Q: What surface of the target does this minibinder cover? The target is a TrmB family transcriptional regulator from Halobacteria.

Target sequence: MTIPDPTRETSTEVLPVDPPELETVLRAVFGLRGSESSAYLGLLRIPDSSAAEVAAELDRDRSNVNRSLRTLRERGLAERRRVLLEDGGHVYRYSPTPLPVVRERMHAALAEWTETAHDRVDEFGADTEPVATADSDHGDVYASRAED

Starting binder: SMGKYKEDIKELLKWKDFKEALKEGDKKDIIFMVENFQEDNPTKSATEFADYLLGLLKKAENEEEIKEFKEELLKAAQ

Predicted structure:
Amino acid sequence: MTIPDPTRETSTEVLPVDPPELETVLRAVFGLRGSESSAYLGLLRIPDSSAAEVAAELDRDRSNVNRSLRTLRERGLAERRRVLLEDGGHVYRYSPTPLPVVRERMHAALAEWTETAHDRVDEFGADTEPVATADSDHGDVYASRAED
Amino acid sequence: SMGKYKEDIKELLKWKDFKEALKEGDKKDIIFMVENFQEDNPTKSATEFADYLLGLLKKAENEEEIKEFKEELLKAAQ
């Protein structure tokens, strides 16, 4: 069925795709897999933990958790501290970068990612355009969305 | 020398992920696996062993020195 929408002169809605889920945003914008984000959230629940304690908290094997913790440390989402034991051994303790700091960094990274995405949109189809006919002196009022 | 740690090296070489780091990983991957081994073994002796290996790895400046580290490690385990 092809019923035109008589109220839709210039659609201001995004293309008809569902909004992304959080996991999709984390992977696409920040390069975080589900295993890494779940490890970070686990650390928020049990800050100052060993890798063994994180593995138990997440019900994941130690080797998998160690790789996730390595990624979190490389990205500045976790810190590791060496604690010397009285018998001369040591353990590593992990603490998460505070959630408000991580959120602030995520918003900043998203802003930069979005700027790049706009550049990629501008590149889409650019090799098919006539010379400078995306006319800088002639706005298409019909396409203009107030604002916003 | 590495011979002092023969039994510790044998135990470390049982780790599939460590063997894979020796075979296909770079210096950082090998360091990561030594640290993981020590993290599972927080005793004084395992800590001293791990610190010995990490000291050698952190001093290694090029691929030839890493190759020498691997050869000495495998030799000591025999």

A: It covers an arginine-rich helical patch, including the target's Arg62, Arg67 and Arg70, and neighboring strands carrying Arg80, Arg82, His90 and Tyr92. All structures and outcomes here are computed, not measured. Each trial is compared with the parent sequence, meaning the best design so far.

Q: The binder's Asp17 hydrogen-bonds to target Ser63 and forms a salt bridge with Arg67, while its Glu39 rests against target Tyr92 and hydrogen-bonds to Tyr94. Does D17Q/E39W affect binding?

A: It seems to: predicted binding weakens greatly, and no reliable pose emerges. Losing two acids beside a basic surface may hurt, as may tryptophan's bulk.

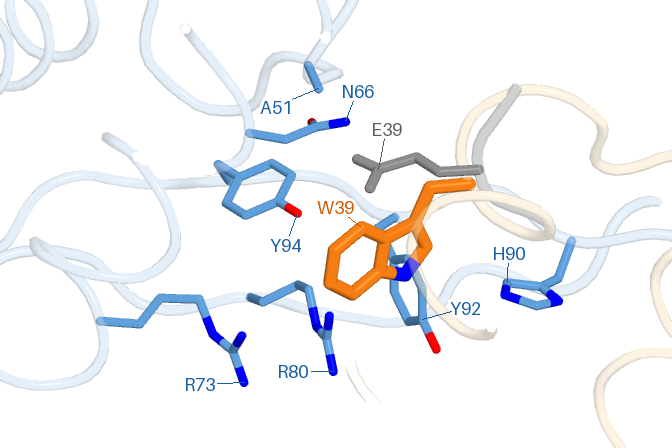
E39W overlaid on the parent's pose, with the old side chain gray, the new one orange, and target residues, including Tyr92 and Tyr94, blue. Throughout, dashed lines are the polar contacts of just the one model drawn; only those that persist from model to model count as bonds in the text.

Q: Binder Pro42, in a loop, and Thr47, in helix 4, both hydrogen-bond to the backbone of target His90, and touch Val91 and His90 respectively. Is P42N/T47Y good or bad for binding?

A: Neither, by prediction, so the parent sequence stays. The binder sits differently, and neither new residue keeps a steady target contact. The contacts don't explain why the result holds level.

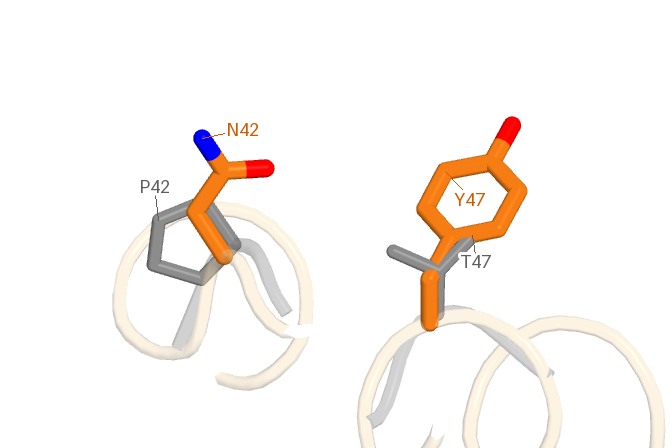
P42N/T47Y, with the old binder overlaid on the new pose.

Q: D17T/F32Y/P42L changes binder Asp17 and Pro42 again, plus Phe32, which lies against target Asn66, Arg67 and Arg70. Is binding up, down or flat?

A: Down, in the prediction. The binder cannot be placed with confidence, and the blame cannot be assigned to any one edit.

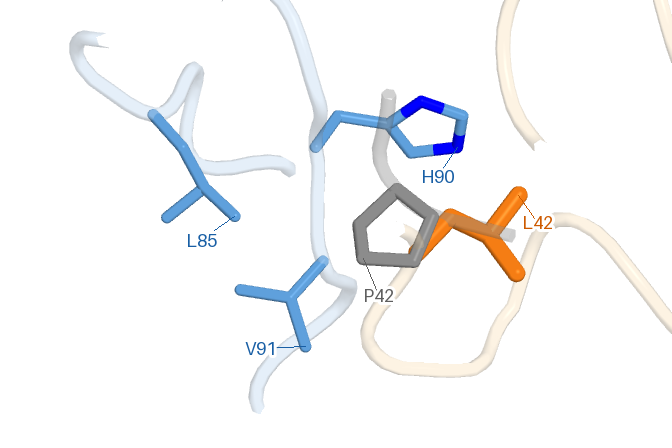
P42L beside target Leu85, His90 and Val91.

Q: Binder Glu35 and Asp40 form salt bridges with target Arg80 and Arg62 respectively. How would E35T/E39K/D40S change engagement?

A: It sharply weakens modelled engagement, leaving the pose uncertain. Helix 3 loses three acids and gains a lysine, probably a poor match for the target's arginines.

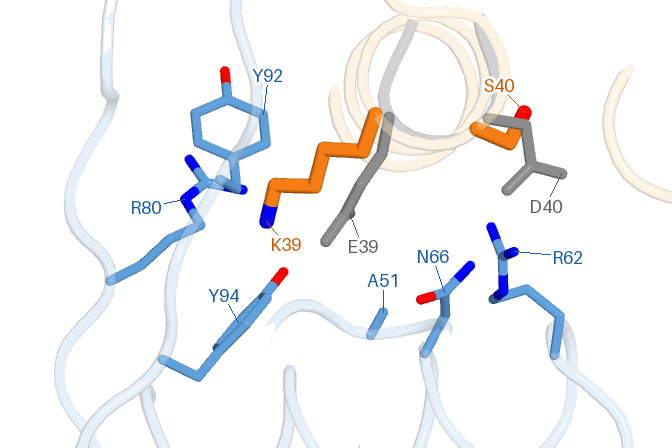
E39K and D40S overlaid on the parent's pose, near target Arg62, Arg80 and Tyr92.

Q: F32D/D40E replaces the binder's ring against the target helix and lengthens its acid facing target Arg62. Which direction does binding move?

A: Downward: predicted binding deteriorates, with no dependable pose. Aspartate may be unable to replace the ring's broad packing, though this trial doesn't separate the edits.

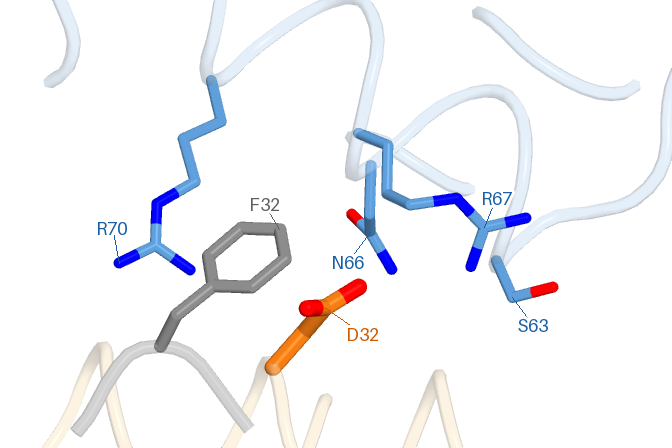
F32D among target Ser63, Asn66, Arg67 and Arg70.

Q: Binder Asn36 leans on target Asn66, while Asp17 and Asp40 pair with target arginines. Tell me whether D17Q/N36Q/D40Y affects binding.

A: It appears to: computed binding is far weaker. The new contacts are unresolved, but removing two salt bridges is a plausible cause.

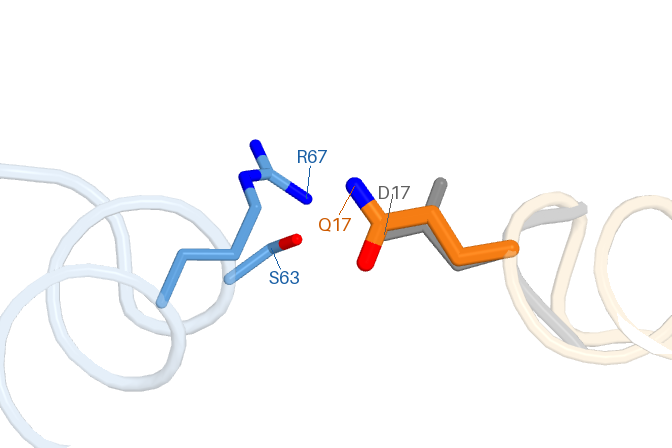
D17Q overlaid on the parent's pose, beside target Ser63 and Arg67.

Q: Binder Lys44 touches target Gly88, and Glu39 meets the target's two tyrosines. Good or bad for binding: E39K/K44M?

A: Bad, according to the prediction, and the placement is unclear. A lysine at position 39 may be repelled by nearby target arginines, although K44M could contribute.

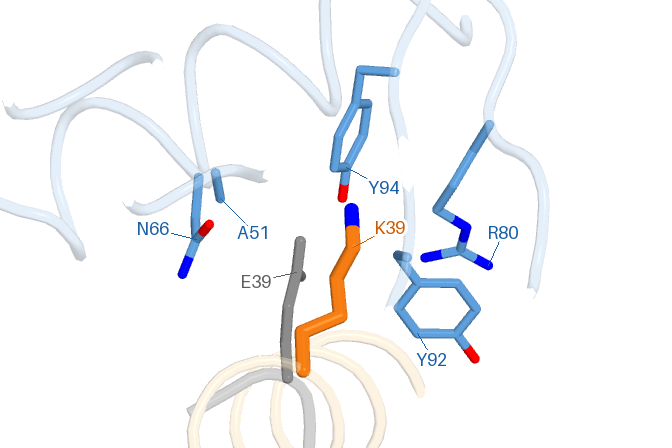
E39K overlaid on the parent's pose, near target Arg80, Tyr92 and Tyr94.

Q: F32R/E39S alters binder contacts with both the target's helix and its tyrosines. Up, down or flat?

A: Predicted binding is far down, without a trustworthy pose. Adding positive charge while removing a ring and an acid probably suits this basic surface poorly.

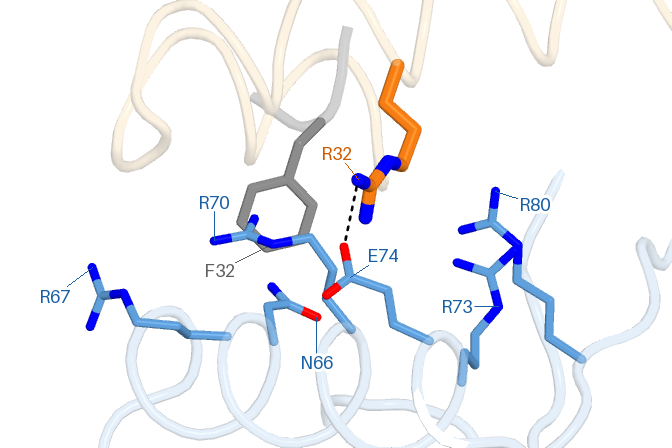
F32R near target Asn66, Arg67 and Arg70.

Q: Binder Asp29 forms a salt bridge with target Arg70, and Asn36 simply touches target Asn66. How would D29E/N36D change engagement?

A: It greatly strengthens predicted engagement, and both edits enter the parent sequence. Glu29 pairs with target Arg67 as well as Arg70. Asp36 makes a salt bridge and a backbone hydrogen bond with target Arg62, sits against Ser63, and hydrogen-bonds to Ser63 and Asn66. Binder Glu39 also gains a hydrogen bond to target Asn66.

Glutamate's extra carbon probably supplies reach, while aspartate adds charge in nearly the shape of asparagine. Their separate shares are unknown.

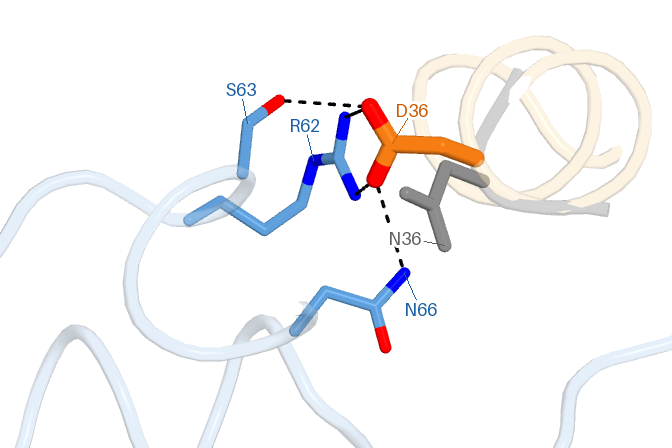
N36D beside target Arg62, Ser63 and Asn66.

Q: Binder Gln38 lies against target His90, hydrogen-bonding to its side chain and backbone. Binder Thr47 bonds to that backbone too, and touches target Gly89 and His90. For Q38E/T47S, which way does binding go?

A: Upward: predicted binding improves, and both edits carry forward. Glu38 trades the His90 contacts for a salt bridge with target Arg82, while Ser47 keeps the backbone bond. Binder Asp36 loses its backbone bond to target Arg62 and its packing against Ser63. The new charge pair may outweigh those losses.

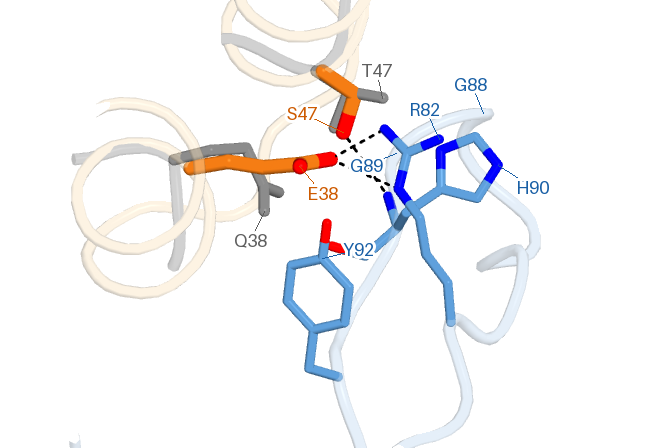
Q38E/T47S near target Arg82, Gly89 and His90.

Q: Binder Asp17 pairs with target Arg67, Glu29 pairs with Arg67 and Arg70, and binder Glu68 has no lasting target contact. Does D17E/E29G/E68D affect binding?

A: It seems to: modelled binding weakens. Glu17 keeps its salt bridge and Asp68 still has no steady partner, but Gly29 only grazes target Arg70. A bridge from binder Lys28 to target Glu74 also disappears. The likeliest cause is losing Glu29's charge pairs, and glycine may also loosen the helix.

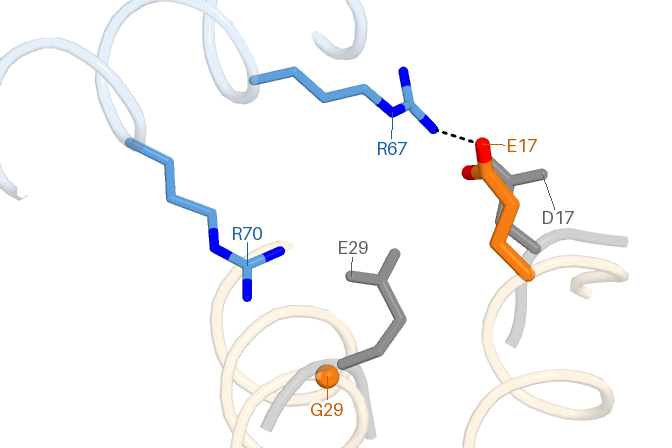
E29G and D17E beside target Arg67 and Arg70.

Q: E29D/E35S/E39R shortens that same binder acid and replaces those contacting target Arg80 and Tyr94. Good or bad?

A: Very bad for predicted binding, with no reliable pose. Shorter reach, a missing salt bridge and an arginine facing a basic surface could all contribute.

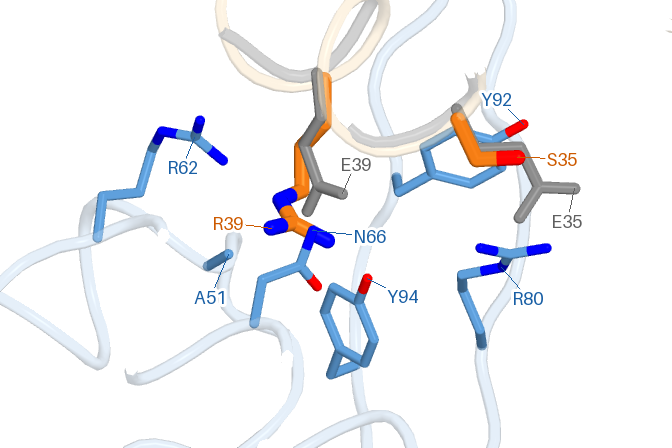
E35S and E39R overlaid on the parent's pose, near target Arg62, Arg80 and Tyr92.

Q: E35Q/E39R changes the binder's partners for target Arg80 and Tyr94 while leaving Glu29 alone. Up, down or flat?

A: Far down in the prediction, and the pose is again uncertain. Keeping Glu29 is not enough, which suggests that the shift toward positive charge at 35 and 39 is costly in itself.

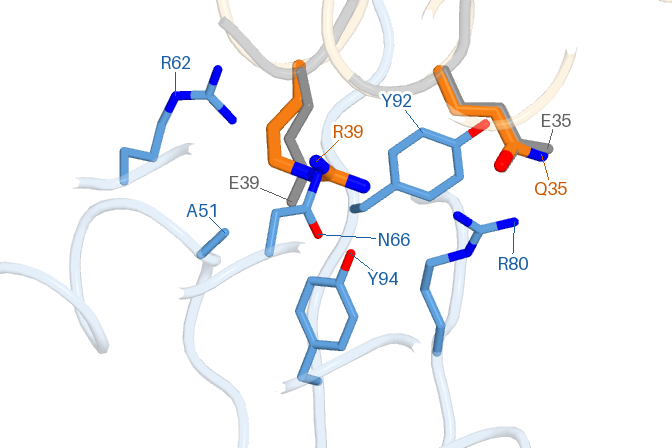
E35Q/E39R overlaid on the parent's pose, near target Arg80, Tyr92 and Tyr94.

Q: Binder Lys28 pairs with target Glu74, Phe32 covers the target helix, and Pro42 now only brushes target Leu85, Gly89 and His90. How would K28Y/F32Q/P42Q change engagement?

A: Computed engagement weakens greatly, and no clear placement emerges. Every variant replacing Phe32 has fared worse, suggesting its packing matters, but each also carries other edits.

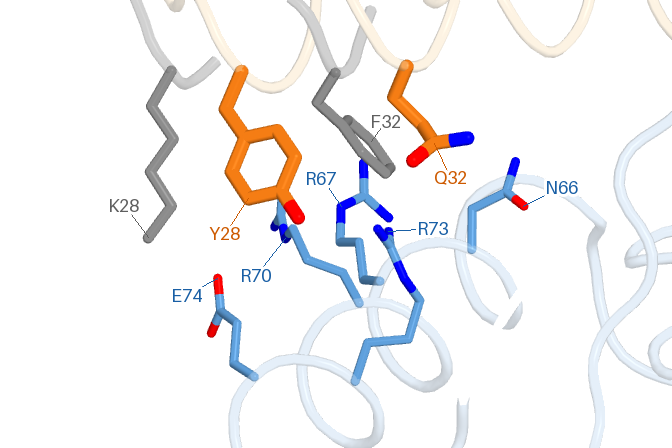
K28Y and F32Q near target Arg67, Arg70 and Glu74.

Q: E35D/D40N shortens the binder acid paired with target Arg80 and neutralizes the one paired with Arg62. What is the direction of any change?

A: Steeply downward for predicted binding. Asp35 still reaches target Arg80, whereas Asn40 hardly meets Arg62. That points to the lost charge at 40, though shortening residue 35 may also matter.

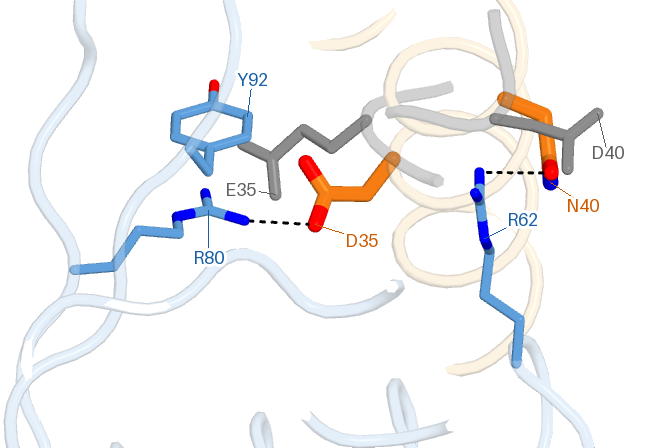
E35D/D40N beside target Arg62, Arg80 and Tyr92.

Q: Binder Glu39 hydrogen-bonds to target Asn66 and Tyr94 and rests on Tyr92. Binder Asp40 touches and pairs with target Arg62, while Leu54 has no steady target contact. Tell me whether E39Q/D40E/L54K affects binding.

A: It seems to: predicted binding improves, and all three edits are kept. Gln39 hydrogen-bonds to the backbone of target His90 and Tyr92 and nestles against Val91 and Tyr92. Glu40 retains the salt bridge. Binder Lys54 and Glu35 gain hydrogen bonds to target Tyr92, and Asp36 regains its backbone bond to target Arg62, although Lys28 loses its bridge to target Glu74.

Unlike glutamate, glutamine's side chain can donate hydrogen bonds as well as accept them, which may suit the strand's backbone. No edit is isolated, however.

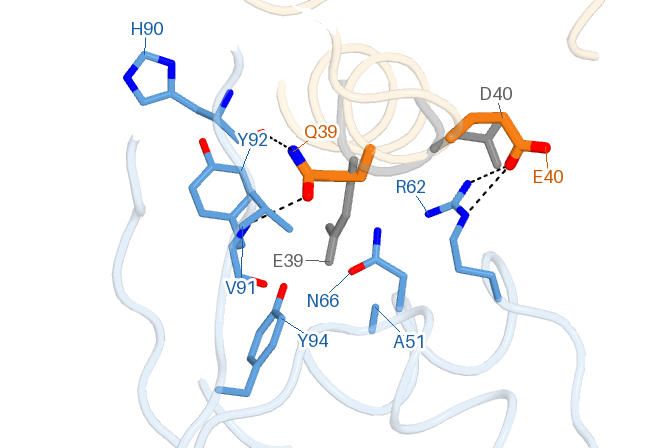
E39Q and D40E near target Arg62, His90, Val91 and Tyr92.

Q: Which design ranks best overall?

A: The one carrying D29E/N36D/Q38E/E39Q/D40E/T47S/L54K. It is predicted to bind far better than the start, with a confidently modelled interface.

Final binder: SMGKYKEDIKELLKWKDFKEALKEGDKKEIIFMVEDFEQENPTKSASEFADYLKGLLKKAENEEEIKEFKEELLKAAQ

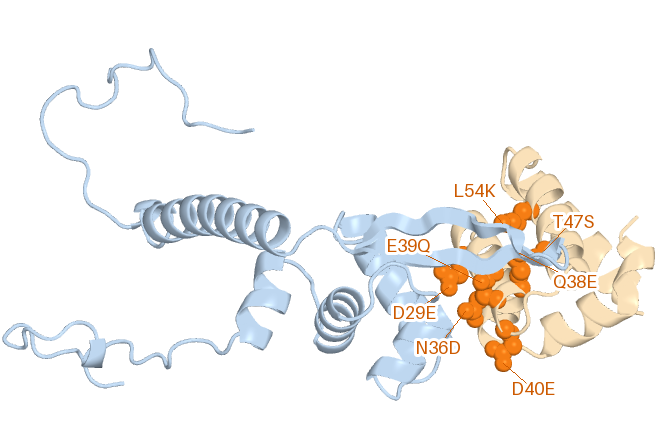
The final complex, with the target pale blue, the binder pale orange, and side chains that differ from the start as orange spheres.

Q: What does this target want from a binder?

A: The predictions favor acids, mostly on helix 3, matched to the target's arginines: Asp17 for Arg67, Glu29 for Arg67 and Arg70, Asp36 and Glu40 for Arg62, Glu35 for Arg80, and Glu38 and Asp51 for Arg82. They also favor the binder's Phe32 ring against the target helix, and hydrogen-bonding side chains, Gln39, Ser47 and Lys54, along target His90 to Tyr92.

They disfavor variants that strip the acids from binder positions 17, 29, 35 or 40, replace Phe32, or put lysine, arginine, tryptophan or serine at 39. Since every trial combines edits, these preferences are firmer as a pattern than at any single position.